Substitutions in a minibinder against a pyridoxamine 5'-phosphate oxidase domain protein

The target is a pyridoxamine 5'-phosphate oxidase N-terminal domain-containing protein from Alcaligenaceae.

Target sequence: MNQSMAEQTAKNAELATKLQALHQQPSLMIASLNADGSPLISYAPFYERDGVFYVFVSLLAEHTPNLLERPQASVMLLRDEATTTNHFVRERVRYEVVCRPVAREEAVYESILQGLEQKQGRIVALLKSLADFYLIALEPTVGNLVVGAGAAYRFKAGESAFEQVRGR

Starting minibinder sequence: HTEAERIRAALQEEARLIRIMLAHLEALVARAQRVVDGHRRGEKNPAPDGEGNPNEEELAAAKRDLEKLQRRYAEVQRRLS

A model of the two together, with the target as the first chain:
């Protein structure tokens, strides 16, 4: 029993390491819901703090009203295509998220945008002066991690307890 | 590089970024104007599905941002000339 527990602990640590590597991507894919119920796929650069993904998005982009009006969405962090050797099992994590706008008056607004600028570049400092940009927190709840064939796992966001999903 | 060359390079980069932002704001104003004009004419659905339905205040805010950035752009270009 202790060997089996040690194996699971080592596996969880390995999975957590692969998960964190995916979190280093500069942008994430977003699945949101249009007003008519049809799906929209998009992407946004992001900054992560305390397990939350933050995006800074304009009303000109179709996903912005979707995320503001229908706060349940899904996001994906995907290993670069160029470094993927078997595209049928491309490494990825998908999260269910709940969207929460961060108002300009909130104390953390400026510090989050400073983090986004450090990650994404000086243009963020210019964009924050525009009235049509919104800072949105994408708060993850449940994650699904794929690291190889037959290696799909479900977990609660922020936890390192990964449950293998059989038949997926 | 001299101090003057460093200042010019920084202004050139700011001008480049401002052009991107101006294109963005021009697109936003054009779309918001079409939607608001449609509402003023009594059109039933002036905003296509899957796009925002900008109101008068959002149009006005976009125009204010555009004007402000046009002024900054003109100042940057003056310093580069």
């Amino acid at each position: 029993m202790n060997q089996s527990m040690a194996e699971q602990t080592a596996k969880n640590a390995e999975l957590a390491t692969k998960l964190q590597a995916l979190h280093q991507q500069p942008s994430l894919m977003i699945a949101s819901l249009n007003a008519d119920g049809s799906p929209l796929i998009s992407y946004a650069p992001f900054y992560e703090r305390d397990g939350v993904f933050y995006v800074f998005v304009s009303l000109l982009a179709e996903h912005t009203p979707n995320l503001l009006e229908r706060p349940q969405a899904s996001v994906m962090l995907l290993r670069d295509e160029a470094t993927t050797t078997n595209h049928f099992v491309r490494e990825r994590v998908r999260y269910e998220v709940v969207c929460r706008p961060v108002a300009r008056e909130e104390a953390v607004y400026e510090s989050i945008l400073q983090g986004l600028e450090q990650k994404q570049g000086r243009i963020v400092a210019l964009l924050k002066s525009l009235a049509d940009f919104y800072l949105i927190a994408l708060e993850p709840t449940v994650g699904n991690l794929v690291v190889g064939a037959g290696a799909a796992y479900r977990f609660k966001a922020g936890e390192s307890a990964f449950e293998q999903v059989r038949g997926r | 590089h001299t101090e003057a060359e460093r200042i010019r390079a920084a202004l050139q980069e700011e001008a480049r970024l401002i052009r991107i932002m101006l294109a963005h704001l021009e697109a936003l104003v054009a779309r918001a104007q079409r939607v608001v004009d449609g509402h003023r004419r009594g059109e039933k659905n002036p905003a296509p599905d899957g796009e925002g339905n900008p109101n008068e205040e959002e149009l006005a805010a976009a125009k204010r941002d555009l004007e402000k950035l046009q002024r900054r752009y003109a100042e940057v270009q003056r310093r580069l000339s």

All structures and changes in binding described here are computed predictions, not laboratory measurements.

(1) The predicted outcome of p.Gly52His/p.Leu69Met is a gain in binding over the starting design, which serves as the initial reference. In the binder's loop, Gly52 only grazes target Pro65, and His52 makes no lasting contact. Position 69, in helix 2, has no stable partner on the target as either leucine or methionine. Elsewhere, binder Leu17 gains packing against target Arg122, binder His24 loses its hydrogen bond to target Ser58, and binder Asp65 loses its contacts with target Leu130 and Ala131. These changes do not explain the gain, and neither substitution can be credited alone. Both are carried forward in the new reference.

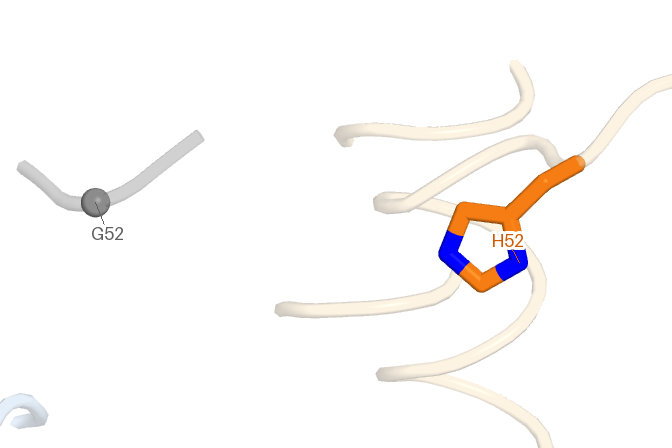
Close-up of p.Gly52His with the old binder laid onto the new pose, the old residue in gray and the new in orange; target residues, otherwise blue, are too distant to be drawn. Here and below, any dashes link polar atoms that lie close in one sampled model; a bond that most other predictions lack is treated as absent in the text.

(2) When p.Leu25Ala is modeled, the complex is destabilized. Leu25, in helix 1 of the binder, packs against target Leu130, whereas alanine keeps no regular contact. In helix 2, binder Asp65 recovers its packing on target Leu130 and its hydrogen bond to the Ala131 backbone, and binder Lys68 bonds to the backbone of target Ser129. In this background, the lost leucine pairing appears to outweigh those additions. The reference is unchanged.

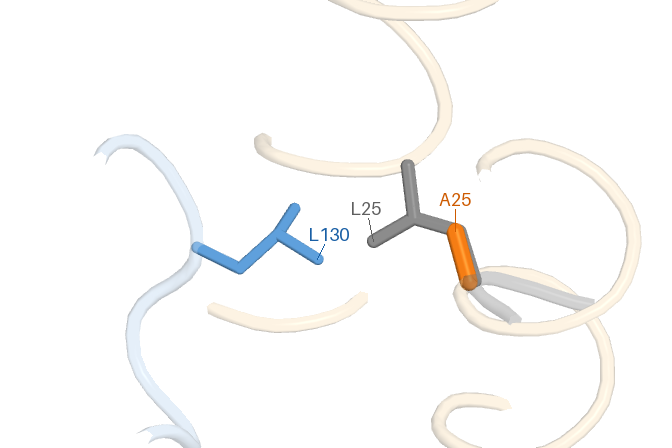
Close-up of p.Leu25Ala with target Leu130.

(3) Introducing p.Met21Val into the binder greatly increases its predicted affinity. From helix 1, Met21 reaches target Ile123, Leu126, Leu127 and Leu130, while the shorter valine rests only against Leu126. At the same time, binder Glu51 comes to pack against target Glu62, and binder Asp65 regains its contacts with target Leu130 and the Ala131 backbone. A plausible inference is that a compact side chain lets the whole binder settle better against this hydrophobic patch, even though it touches less of the patch itself. This candidate becomes the reference.

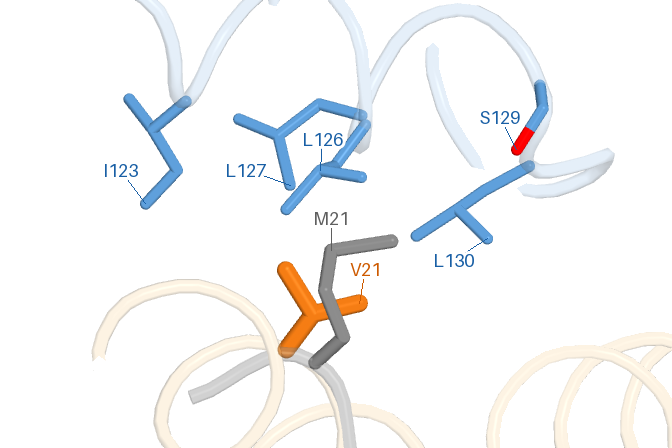
Close-up of p.Met21Val with target Ile123, Leu126, Leu127, Ser129 and Leu130.

(4) The binder with p.Leu25Phe/p.Asp65His is expected to bind far less avidly than the reference. Both original residues pack against target Leu130, and Asp65 also hydrogen-bonds to the backbone of target Ala131. The candidate cannot be placed reliably on the target, so its contacts are unknown. Two rings may crowd the target loop that carries Leu130, but their effects cannot be separated. Neither substitution is kept.

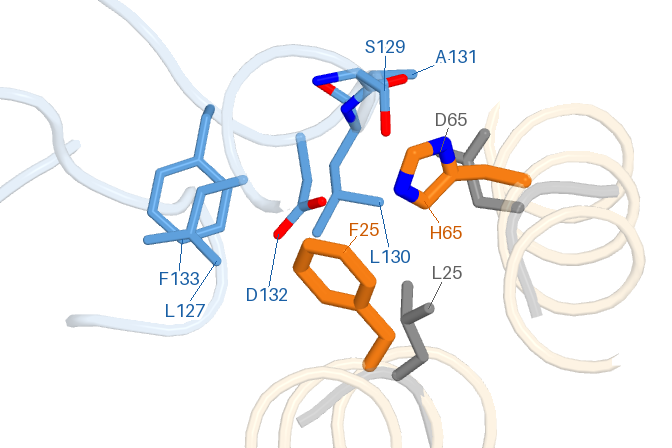
Close-up of p.Leu25Phe/p.Asp65His laid onto the reference pose, with target Leu127 and Ser129 through Phe133.

(5) The computed outcome of p.Leu17Ser/p.His24Lys is a large loss of binding. In helix 1 of the reference, Leu17 lies against target Arg122 and Ile123, while His24 packs against target Leu60 and Phe133 and hydrogen-bonds to Asp132. No dependable arrangement of the complex emerges for the candidate. Serine offers little nonpolar surface, and lysine, although opposite in charge to Asp132, lacks the flat ring of histidine. Either change could account for the loss, and the reference stands.

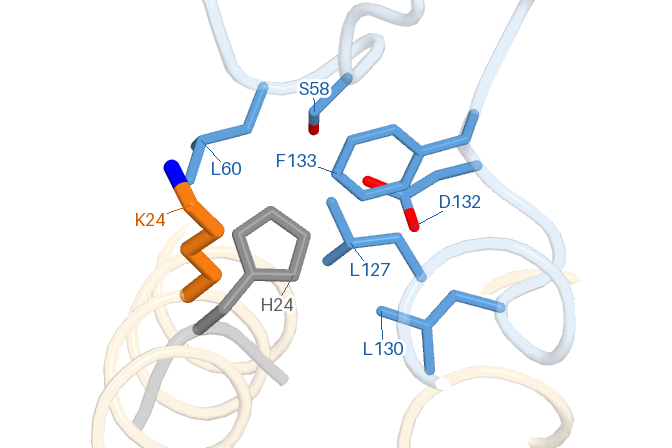
Close-up of p.His24Lys with target Ser58, Leu60, Leu127, Leu130, Asp132 and Phe133.

(6) When p.Val21Met/p.Leu28Ala is modeled, the complex is strongly destabilized. The restored methionine spreads over target Leu126, Leu127 and Leu130. Further along helix 1, alanine only skims target Leu60 and Asp132, against which Leu28 packs in the reference. Packing is also lost between binder Ile20 and target Ile123, and between binder Glu51 and target Glu62. Given candidate 3, methionine could explain much of the decline, which leaves the cost of shortening Leu28 uncertain. The reference keeps Val21 and Leu28.

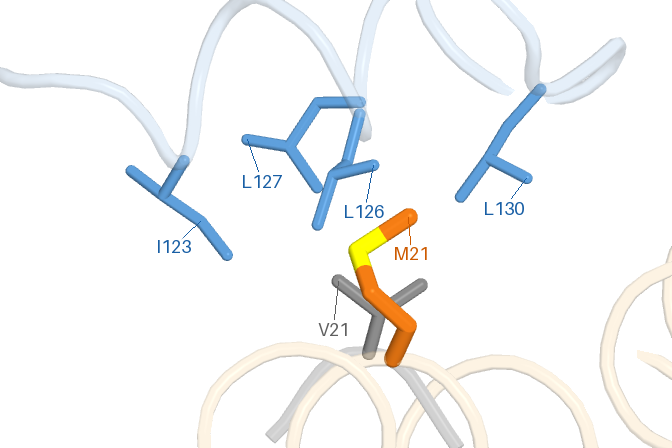
Close-up of p.Val21Met with target Ile123, Leu126, Leu127 and Leu130.

(7) Introducing p.Asp65Asn into helix 2 decreases the binder's predicted affinity. Asp65 lies near the like charge of target Asp132, so a neutral amide might seem the more suitable group. Asparagine still packs against target Leu130 but loses the hydrogen bond to the Ala131 backbone. In addition, binder Arg72 approaches the like charge of target Arg122, and binder Glu51 no longer packs against target Glu62. The way aspartate seats against this target loop may matter more than the nearby repulsion. Asp65 is retained.

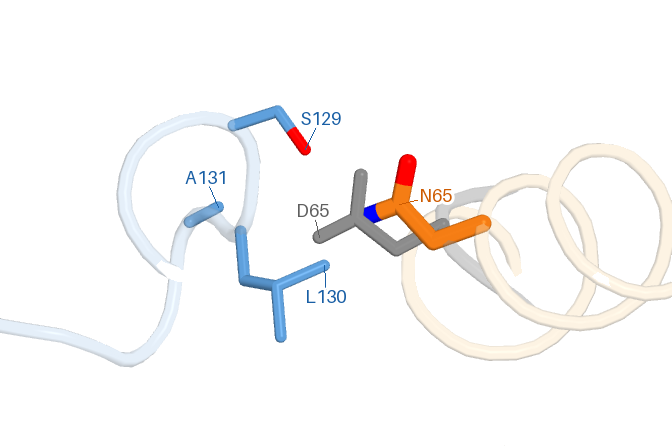
Close-up of p.Asp65Asn with target Ser129, Leu130 and Ala131.

(8) The binder with p.Glu14Trp/p.Leu25Tyr is predicted to bind far less avidly than the reference. Both sites are in helix 1, where Glu14 has only marginal contact with target Arg122 and Leu25 packs against target Leu130. The candidate's position on the target is too uncertain for contacts to be assigned. The resemblance to candidate 4 suggests that an aromatic ring fits poorly at position 25, although a second substitution confounds each case. The candidate is set aside.

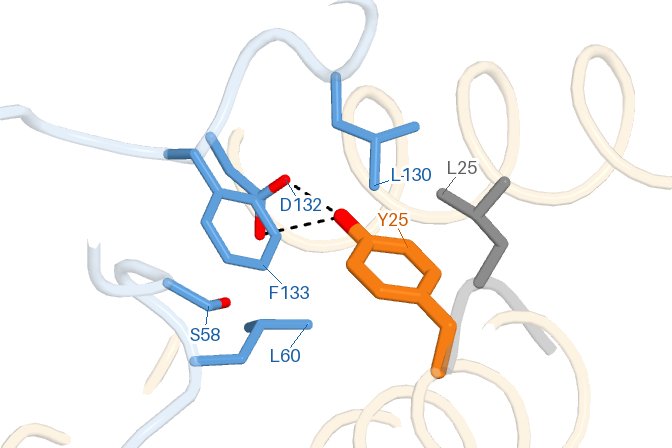
Close-up of p.Leu25Tyr with target Ser58, Leu60, Leu130, Asp132 and Phe133.

(9) The predicted outcome of p.His52Tyr/p.Pro54Phe is a gain in binding. In the loop of the reference, His52 by now packs against target Leu59, while Pro54 has no consistent partner. Tyr52 covers both Leu59 and Pro65 of the target, and Phe54 joins it on Leu59. Binder Glu51 also parts from target Glu62, giving up some packing but ending a close approach of negative charges. The aromatic rings probably help by burying nonpolar surface on the target, though their separate shares are unknown. Both enter the new reference.

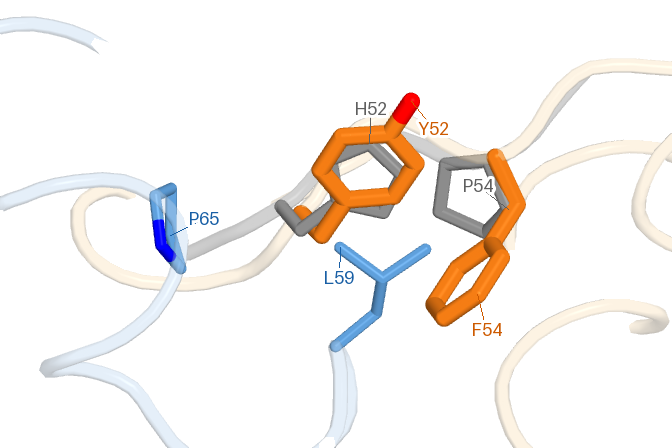
Close-up of p.His52Tyr/p.Pro54Phe with target Leu59 and Pro65.

(10) When p.Ile18Trp/p.Asp65Gln is modeled, the complex is destabilized. In helix 1, tryptophan packs against target Leu126, as isoleucine does. In helix 2, glutamine preserves the contacts with target Leu130 and the Ala131 backbone, adds a hydrogen bond to the Ser129 backbone, and removes the like charge near Asp132. The contacts therefore do not explain the loss. The bulk of tryptophan or the cost of ordering the longer glutamine might contribute. Neither is carried forward.

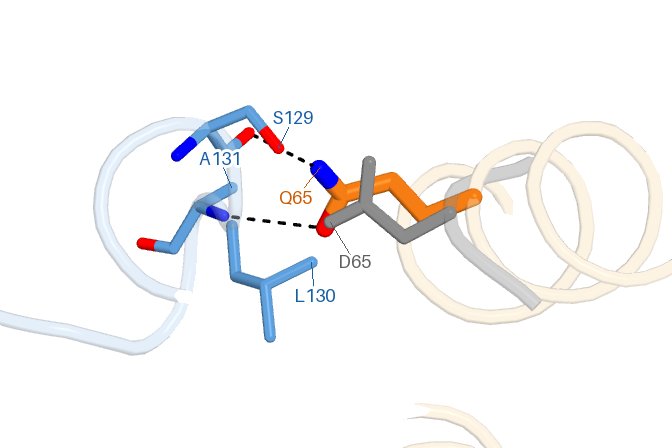
Close-up of p.Asp65Gln with target Ser129, Leu130 and Ala131.

(11) Introducing p.Asp49Pro/p.Arg72Met leaves the predicted affinity essentially unchanged. Before and after substitution, position 49 in the binder's loop only brushes target Glu62, and position 72 in helix 2 only brushes target Leu126. Both seem too peripheral for the removal of their charges to matter much. The reference remains candidate 9.

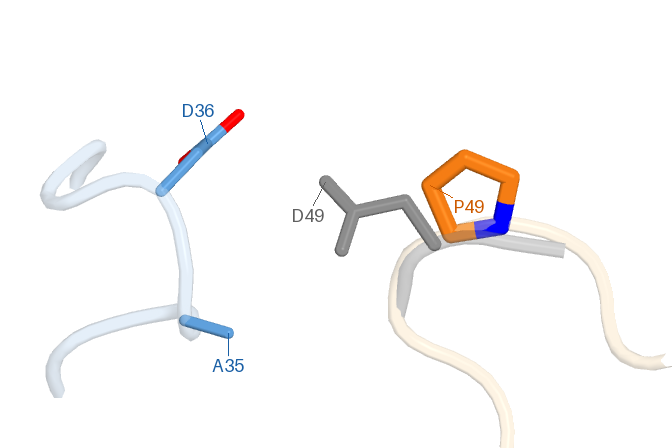
Close-up of p.Asp49Pro with target Ala35 and Asp36.

(12) The binder with p.Leu25Ser/p.Arg72Glu is expected to bind about as avidly as the reference. Serine gives up most of the packing of Leu25 against target Leu130, and Glu72, like arginine, sits at the fringe of target Leu126. Meanwhile, binder Val21 gains contact with target Leu127, and binder His24 hydrogen-bonds to target Ser58. These additions may offset the lost packing. The contrast with candidate 2 suggests that the cost of a small residue at position 25 depends on its identity or on the surrounding sequence. The substitutions are not adopted.

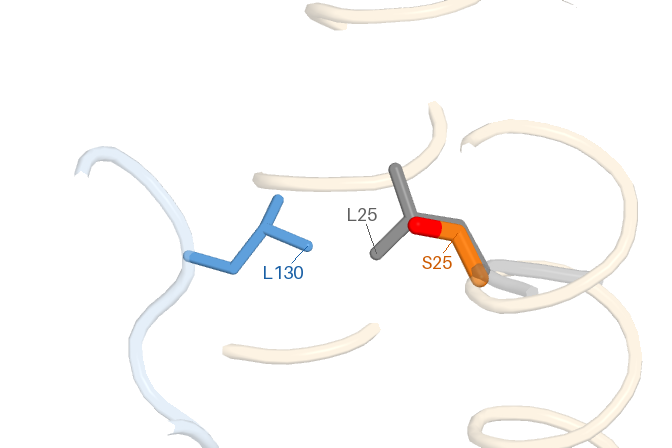
Close-up of p.Leu25Ser with target Leu130.

(13) The computed outcome of p.Ala27Leu is no real change in binding. In helix 1, Ala27 scarcely reaches target Leu60, whereas leucine packs against it. Binder His24 and Leu28 already contact Leu60, so further hydrophobic cover may have little to add. The reference keeps alanine.

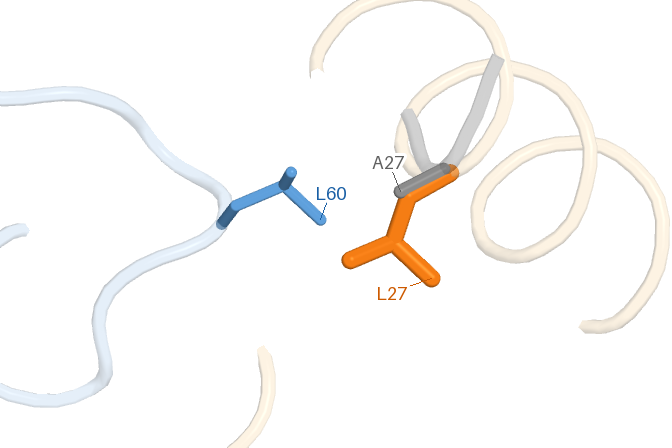
Close-up of p.Ala27Leu with target Leu60.

(14) When p.Pro48Lys/p.Lys68Arg is modeled, the stability of the complex is largely unaffected. Position 48 in the binder's loop has no persistent target contact with either residue. In helix 2, Lys68 is likewise unengaged, but Arg68 hydrogen-bonds to both the backbone and the side chain of target Ser129. Such bonds may do little more than replace those made with water. The reference is retained.

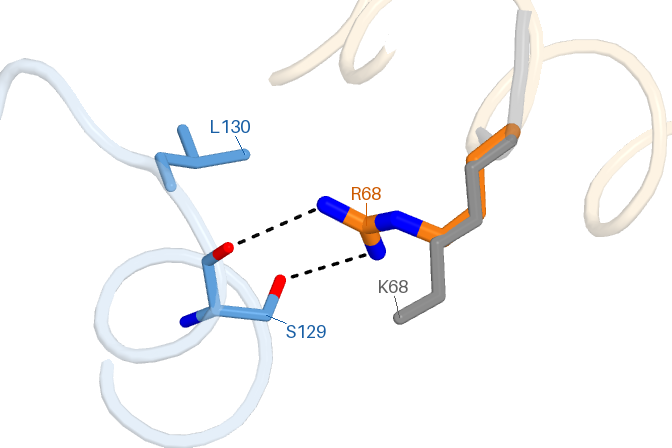
Close-up of p.Lys68Arg with target Ser129 and Leu130.

(15) Introducing p.Pro46Ala leaves the binder's predicted affinity about the same. Neither proline nor alanine engages the target steadily from this loop position, and the backbone restraint of proline appears dispensable here. The substitution is not kept.

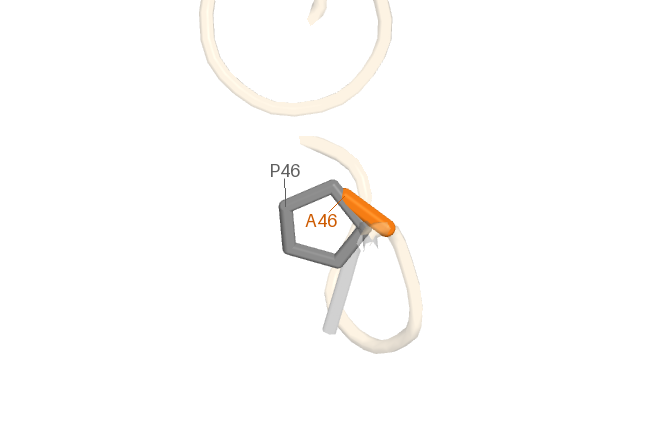
Close-up of p.Pro46Ala, with no target residue near enough to be drawn.

The best design overall is candidate 9, which carries p.Met21Val/p.Gly52Tyr/p.Pro54Phe/p.Leu69Met relative to the start. It is predicted to bind far better than the starting design, and its interface is modeled with confidence.

Final sequence: HTEAERIRAALQEEARLIRIVLAHLEALVARAQRVVDGHRRGEKNPAPDGEYNFNEEELAAAKRDLEKMQRRYAEVQRRLS

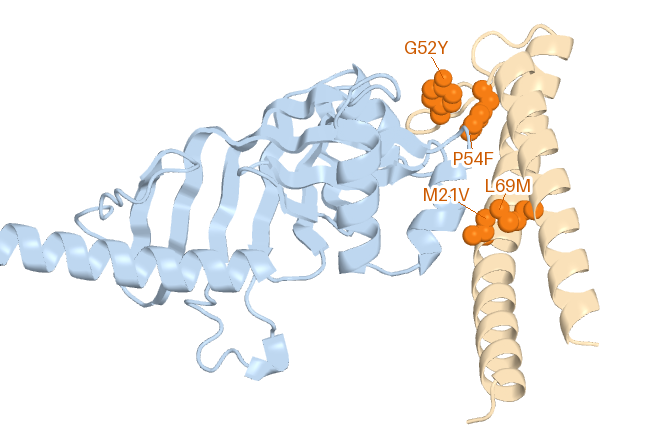
The whole final complex, with the target in pale blue, the binder in pale orange and the side chains that differ from the start as orange spheres.

The predictions favor a binder whose first helix lays aliphatic side chains along the target's hydrophobic patch. Binder Leu17, Ile18, Ile20 and Val21 together cover target Arg122, Ile123 and Leu126, and binder Leu25 meets target Leu130. The clearest single preference is for compact valine over methionine at position 21. Binder His24 supplies a ring against target Leu60 and Phe133 and a hydrogen bond to Asp132, with binder Leu28 and Arg31 also resting on Leu60. In the binder's loop, the aromatic pair Tyr52 and Phe54 is favored for covering target Leu59 and Pro65. In helix 2, aspartate is preferred at position 65, beside target Leu130 and Ala131, despite the neighboring negative charge.

The predictions disfavor Met21, Asn65 and, in the background tested, Ala25. Evidence from paired substitutions also argues, less directly, against aromatic residues at position 25, histidine or glutamine at position 65, and replacing Leu17 and His24 together. Extra contacts from positions 27 and 68, like the changes tried at 46, 48, 49 and 72, bring no evident gain in predicted binding.